Designing a minibinder for all-trans-phytoene synthase

This site on all-trans-phytoene synthase from Pseudomonadota mixes greasy helical surface with positively charged arginine and lysine side chains. A binder must cover the first while accommodating the second. Every structure and every statement about binding here comes from computational prediction, not measurement.

Target sequence: MAIVDGMEMDVPQDIRAPDLATLDLYCDRVASAVGRLSVRVFGLPRDDGILLAHHLGRALQLTNILRDVDEDADLGRLYLPREGLLHAGITSTDPLKVVTDPALPKVCASLVARARAHFEKADEVMGRNRRRVVRAPRIMSKYYRAILELLVARGFAAPRAPVRLNKMARIAIVLRYAFI

Starting binder, a three-helix design of 70 residues: SKYDEFFRRAREGVRRMLERVARGEIDTPEEIMRALAEIRDKLYEALGLDPEFVAEIDAAFSVGVSIALN

Structure prediction before any mutation:
Amino acid sequence: MAIVDGMEMDVPQDIRAPDLATLDLYCDRVASAVGRLSVRVFGLPRDDGILLAHHLGRALQLTNILRDVDEDADLGRLYLPREGLLHAGITSTDPLKVVTDPALPKVCASLVARARAHFEKADEVMGRNRRRVVRAPRIMSKYYRAILELLVARGFAAPRAPVRLNKMARIAIVLRYAFI
Amino acid sequence: SKYDEFFRRAREGVRRMLERVARGEIDTPEEIMRALAEIRDKLYEALGLDPEFVAEIDAAFSVGVSIALN
């Protein structure tokens, strides 16, 4: 998505297995774009705007990290957190070695759980606000949540087929959430 | 209210657009999003909605275009 993809252009070229604190700062840059989307349409209380940006931004960025793990590795990048790699017994930080490691699904499962929790918190914030003011972030949330669940269904063991929502699924999200 | 009328007419426009899709008259995500934009623009013109509401719908539409064409 252009909004989320545009934010990734500010990331340093050689991110390899950041610690969780560094990953969180990276996710925070994505949160600012979500916040601008929510605040610019007015009517969202400031505290809820901050919470939505925080949770939805992290959910979206973690989903992108999980979706793009092979593409990132081809560019010499690895956004998977060092703590997760070590917990799974992966000691290399070489992106190409990491993405072919049979323990990779364990690392990814931890990030899936984090992403799901963030989606749930984002849904709580959106659910307590008027539909009018959360339309845009809700569409974004539903789209990326659907991507995340396709990734889980495919699994994370190499080799990994690319995931993409089909045309009808994308249109259904738009119709369901933009025009009602 | 004008907001309720917007969504009532938008749903009718969407229904008619979906009939065109079913008949094969439009098919691609680009064509569908263009048809939705036309419905939106005609309703903006007809109903004189406040700028805050227009901005909210335009933001949702922009996100919708992005995911539909991705």

Each variant is made from, and compared with, the parent sequence, the best design up to that point. Mutated residues always belong to the binder, and the residues they contact belong to the target.

Q: In helix 3, E56 forms a salt bridge with target R132, F61 rests on F179, and L69 has no steady partner. What do E56→Y, F61→L and L69→V do?

A: The variant ranks far worse, with no reliable binding pose. Losing the charge pair or the aromatic contact could be responsible.

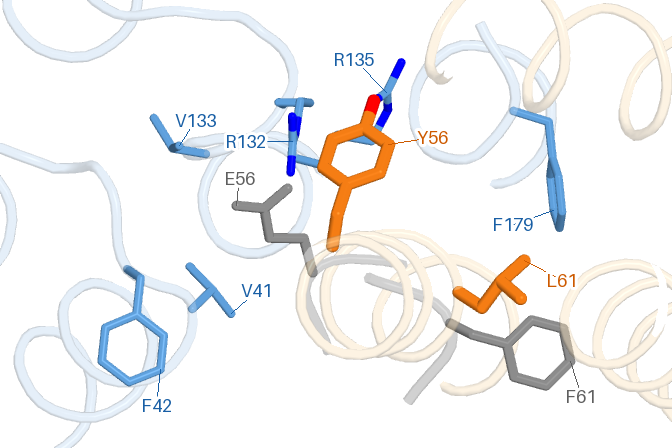
E56→Y and F61→L, laid onto the parent's pose near R132 and F179, with old side chains gray, new ones orange and target residues blue. Each close-up shows one of several predicted models, with close polar atoms joined by dashes; the text counts only contacts that most of the models share.

Q: I32 touches target I171, L36 touches L175 and F179, and N70 hydrogen-bonds to Y143 and R164. How do I32→V, L36→I, E56→D and N70→R fare?

A: They underperform badly in silico, and the placement becomes uncertain. Shorter or reshaped side chains may miss their partners, and R70 may repel the target's arginines.

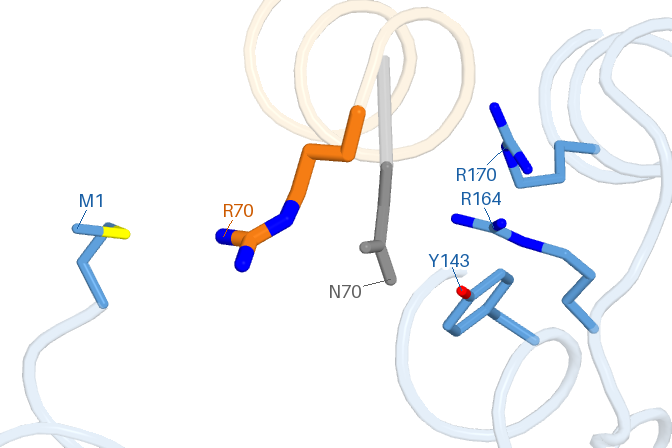
N70→R near target Y143, R164 and R170.

Q: V63 sits against target I139 and M140, while G64 grazes V174. What comes of V63→I and G64→L, with N70→Q?

A: This ranks far worse and yields no dependable complex. All three add bulk, so crowding is plausible, especially where glycine lets the helix approach closely.

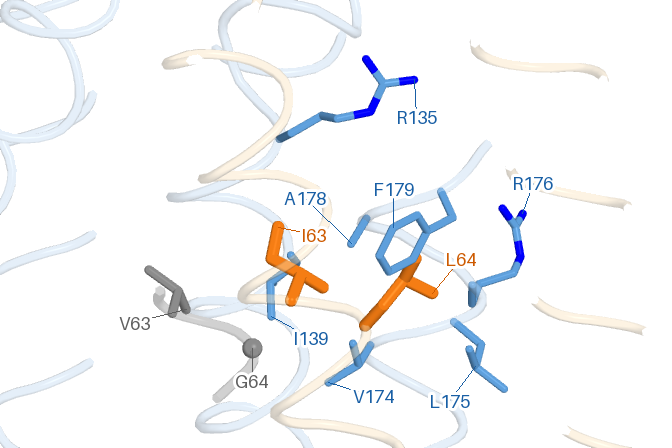
V63→I and G64→L, laid onto the parent's pose near target I139 and V174.

Q: I67 contacts target I139, Y143, I173 and V174, and its backbone bonds to R170. What about I67→P, with L36→G and L69→V?

A: The ranking falls steeply, and no pose is trustworthy. Glycine and proline give up hydrophobic surface, and both tend to destabilize helices.

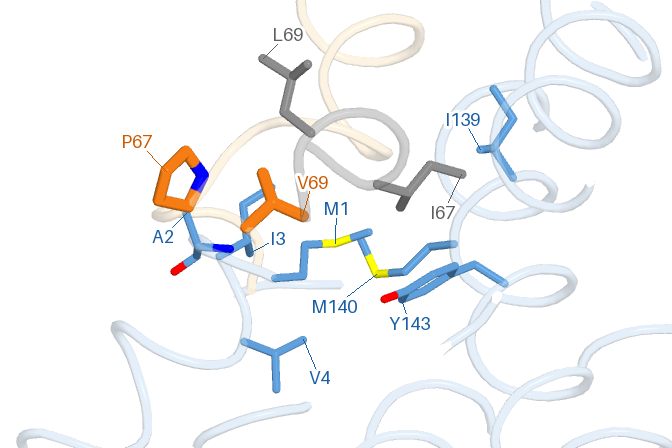
I67→P and L69→V, laid onto the parent's pose near target I139, M140 and Y143.

Q: F53 leans on target R132, which E52 only brushes. How do E52→M, F53→D and N70→L perform?

A: Far worse than the parent, without a settled pose. Aspartate cannot cover arginine as a ring does, and leucine lacks N70's hydrogen-bonding side chain; either could matter.

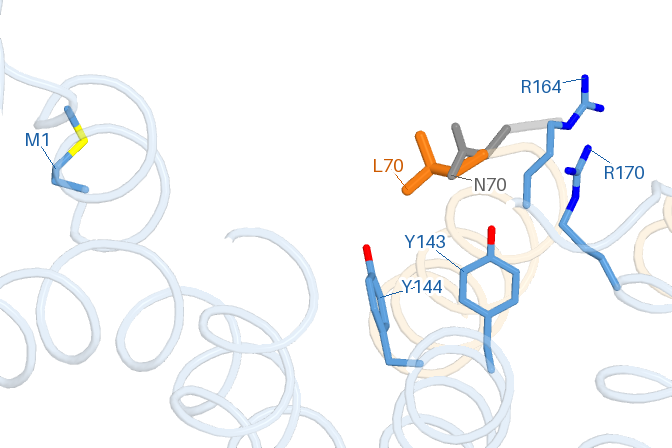
N70→L near target Y143 and R164.

Q: In helix 1, Y3 skims target R132 and A10 skims F179. What follows from Y3→H and A10→V, with F53→M and I67→R?

A: The variant underperforms heavily in silico and cannot be placed reliably. One suspect is R67, which brings a charge to a hydrophobic patch beside target R170.

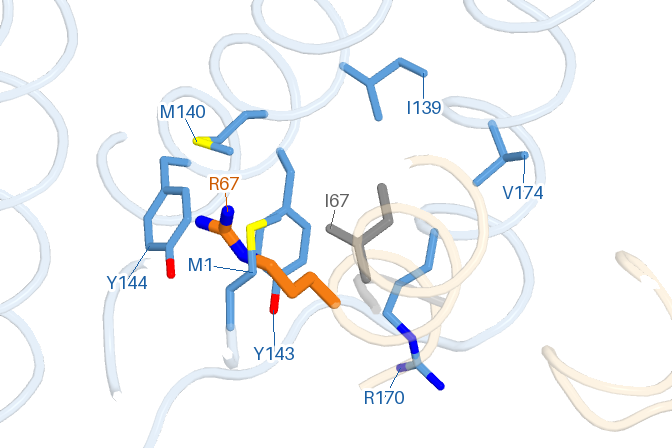
I67→R, laid onto the parent's pose near target I139, Y143, R170 and V174.

Q: R11 lies against target I180. What happens with R11→V, plus E52→F and E56→M beside target R132?

A: It ranks far worse, with the binding mode unresolved. Replacing two acids with greasy groups may leave R132 short of polar partners.

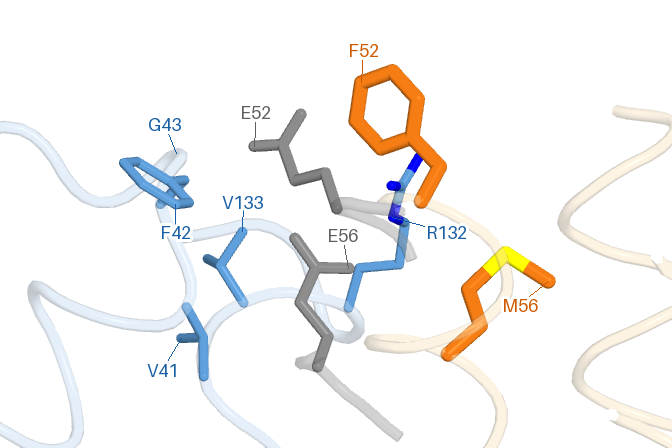
E52→F and E56→M, laid onto the parent's pose near target F42 and R132.

Q: Loop residue D27 holds target K167 through a salt bridge and a backbone hydrogen bond. What does D27→N do alone?

A: It ranks worse. N27 makes no lasting contact, suggesting that the charge helps hold this loop near the lysine in the starting design.

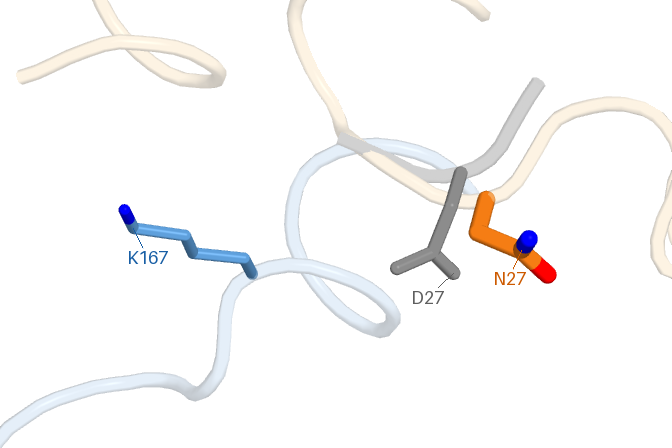
D27→N near target K167.

Q: F7 nestles against target R135 and F179. What is the effect of F7→Q?

A: This single mutation ranks far worse and leaves no credible pose. The ring probably supplies a broad nonpolar face that glutamine cannot.

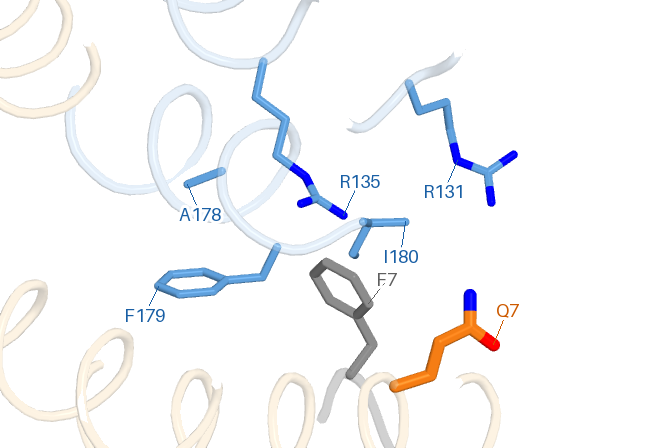
F7→Q near target R135, F179 and I180.

Q: E56 both lies along target R132 and pairs with its charge. How does E56→Q compare?

A: It outperforms the parent in silico and becomes the new parent sequence. Q56 still lies along R132, now with a hydrogen bond. A neutral amide of the same length may be easier to bury here than an acid.

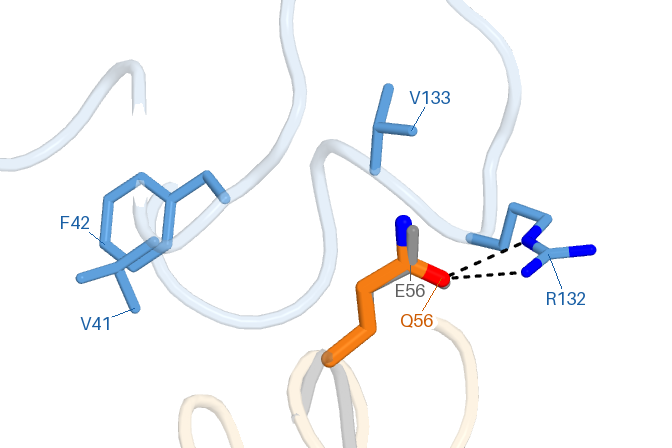
E56→Q near target F42 and R132.

Q: P29 meets target K167, Y44 has no regular contact, and A68's backbone bonds to R170. What do P29→A, Y44→F and A68→V bring?

A: The variant ranks better, and all three are carried forward. V68 settles against target R170 and I171, A29 only grazes K167 and I171, and F44 stays uninvolved. Q56 gains a hydrogen bond to F42's backbone, while M33 loosens from V174 and I67 from I139 and I173. Valine's added surface may help, but is not tested alone.

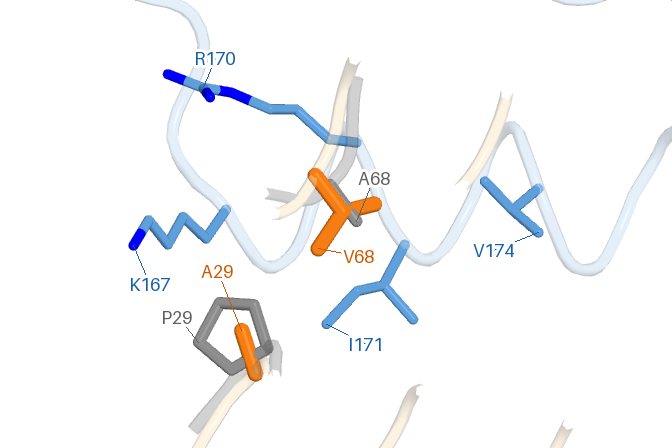
A68→V and P29→A near target K167, R170 and I171.

Q: F7 covers target R135 and F179, A29 brushes K167, M33 brushes V174, and Q56 bonds to R132 and F42. What of F7→E, A29→M, M33→I and Q56→Y?

A: Together they rank far worse, with no convincing pose. Given the F7→Q result, losing that ring may be explanation enough.

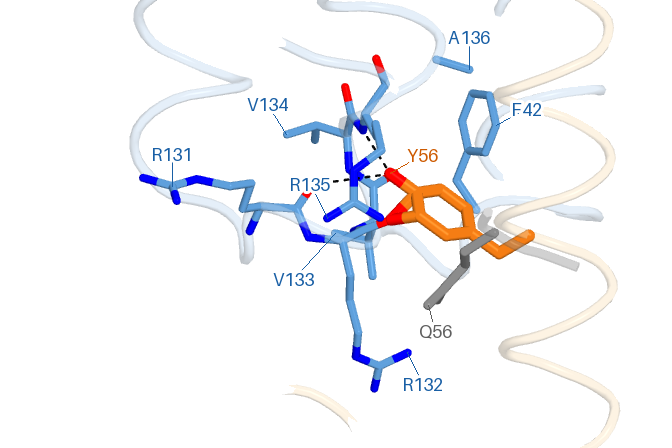
Q56→Y near target F42, R132 and V133.

Q: And Q56→W alone, replacing the amide that bonds to target R132 and F42?

A: It underperforms severely in silico, and the pose becomes unreliable. Tryptophan is probably too bulky here and cannot reproduce glutamine's hydrogen bonds.

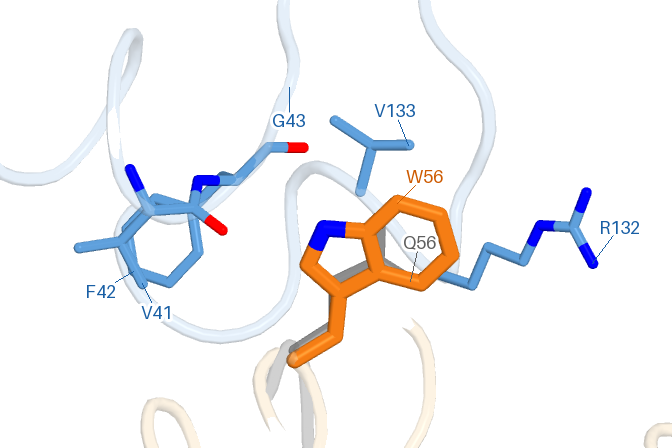
Q56→W near target F42 and R132.

Q: A59 touches target V41 and F42, A60 touches R135, A136 and A178, and V68 touches R170 and I171. How do A59→W, A60→V and V68→D rank?

A: Far worse, with no dependable placement. The alanines may occupy spaces too tight for larger groups, and aspartate also forfeits valine's nonpolar contact.

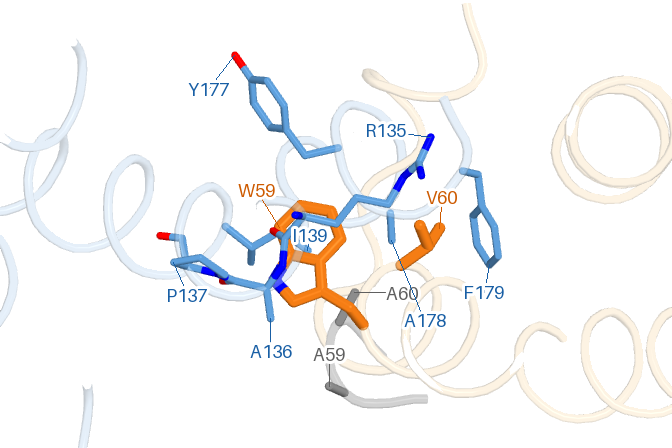
A59→W and A60→V, laid onto the parent's pose near target R135, A136 and A178.

Q: In this parent, D27 and E45 have no steady partners, and S66 rests on target M1. What results from D27→R, E45→K and S66→N?

A: The variant ranks better and takes over as parent. R27 and K45 stay free, N66 barely reaches target D5, and binder A10 now meets F179. These contacts do not readily explain the gain. D27's salt bridge is already absent beforehand, which may be why replacing it is now tolerated.

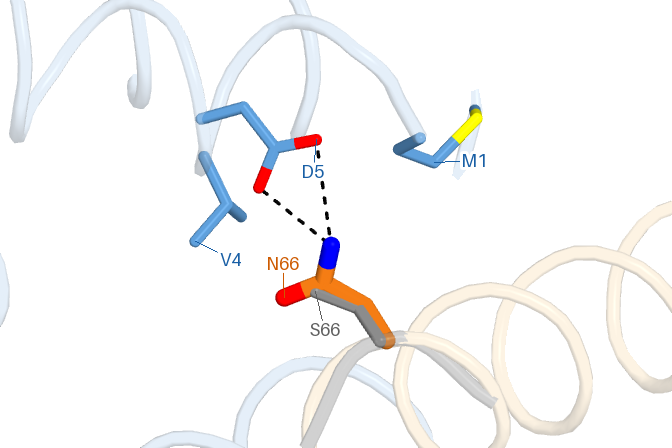
S66→N near target M1 and D5.

Q: V14 contacts target L175, while R34, A35 and R40 in helix 2 make no steady contact. What do V14→I, R34→E, A35→V and R40→K do?

A: They outperform the parent in silico and are all kept. I14 reaches both L175 and F179, K40 skims F179, and E34 and V35 remain out of contact. Binder I57 gains R135 as A10 loses F179. The larger isoleucine plausibly fills this greasy patch better, though the credit may be shared.

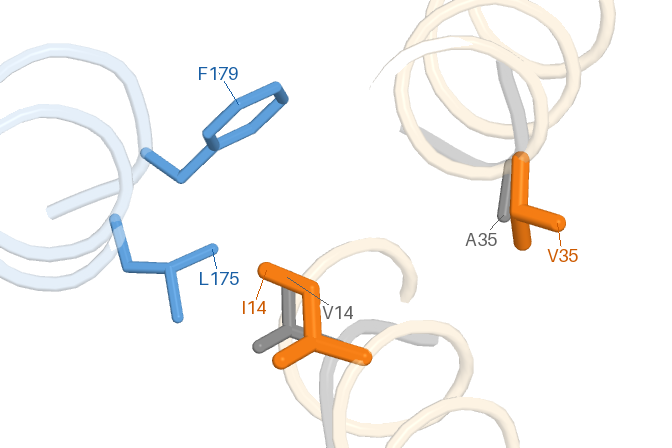
V14→I and A35→V, with target L175 and F179.

Q: I14 spans target L175 and F179, Q56 bonds to R132, and V63 touches I139 and M140. What happens with I14→V, Q56→E and V63→I?

A: The variant ranks far worse. V14 loses F179, E56 restores the salt bridge, I63 trades M140 for A136, and binder A60 loses A178. Undoing Q56 and I14 may account for the drop, although the change at 63 could contribute.

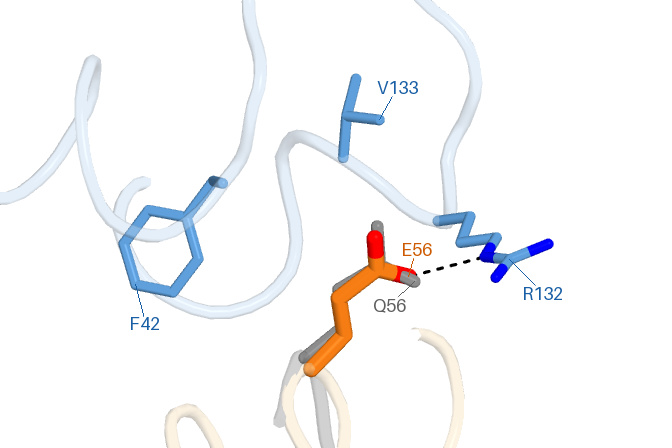
Q56→E near target F42, R132 and V133.

Q: I57 lies against target R135. What does I57→W do?

A: It ranks about the same, so the parent stays. W57 touches R135, A178 and F179 and hydrogen-bonds to A178's backbone, and binder A10 regains F179. However, Q56 no longer lies along R132 and A60 loses A178, so gains and losses may cancel.

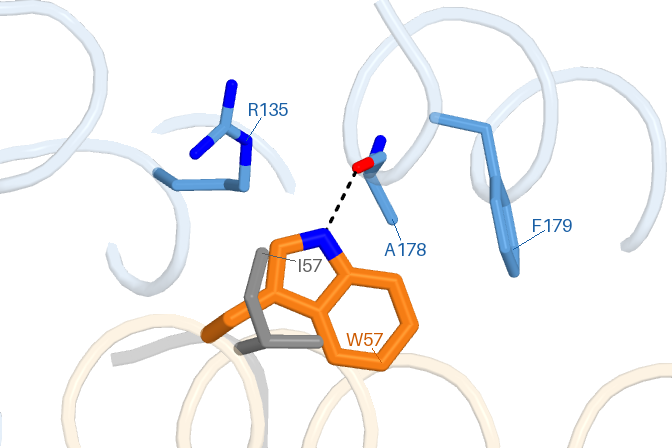
I57→W near target R135, A178 and F179.

The best design overall is the variant that introduces V14→I, R34→E, A35→V and R40→K. It also carries E56→Q, P29→A, Y44→F, A68→V, D27→R, E45→K and S66→N. It ranks far better than the start, with a confidently predicted interface.

Final sequence: SKYDEFFRRAREGIRRMLERVARGEIRTAEEIMEVLAEIKDKLFKALGLDPEFVAQIDAAFSVGVNIVLN

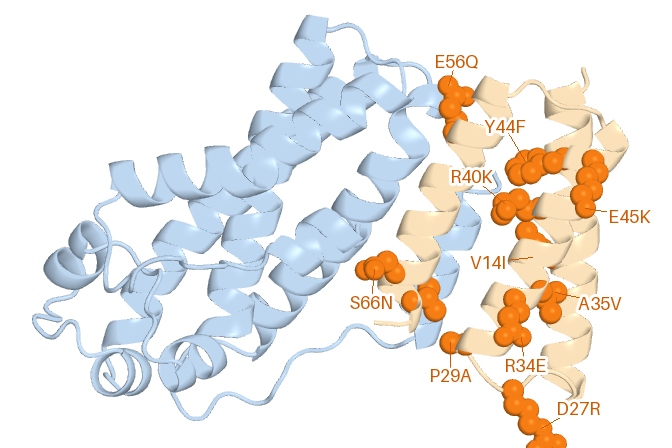
The final complex, with the target pale blue, the binder pale orange and side chains that differ from the start as orange spheres.

The predictions favor a hydrophobic face against target L175, F179 and I180, built from binder F7, I14, L36 and F61, with the clearest evidence for the ring at 7. At target R132 they favor glutamine at 56 over glutamate or tryptophan, with F53 and the acidic D50 alongside.

Elsewhere, the favored design keeps small alanines at 59 and 60, against target F42 and A136. Branched hydrophobic residues cover the rest: V63 on I139 and M140, I67 on Y143 and V174, and I32 and V68 on I171. Support for these positions comes from modelled contacts and combined mutations only.

The predictions argue against a polar residue at 7 and a large ring at 56. More tentatively, they disfavor bulk at 59, 60 and 64, charge at 67 or 68, and new glycine or proline within the helices. An extra salt bridge or a larger contact patch does not by itself improve predicted binding.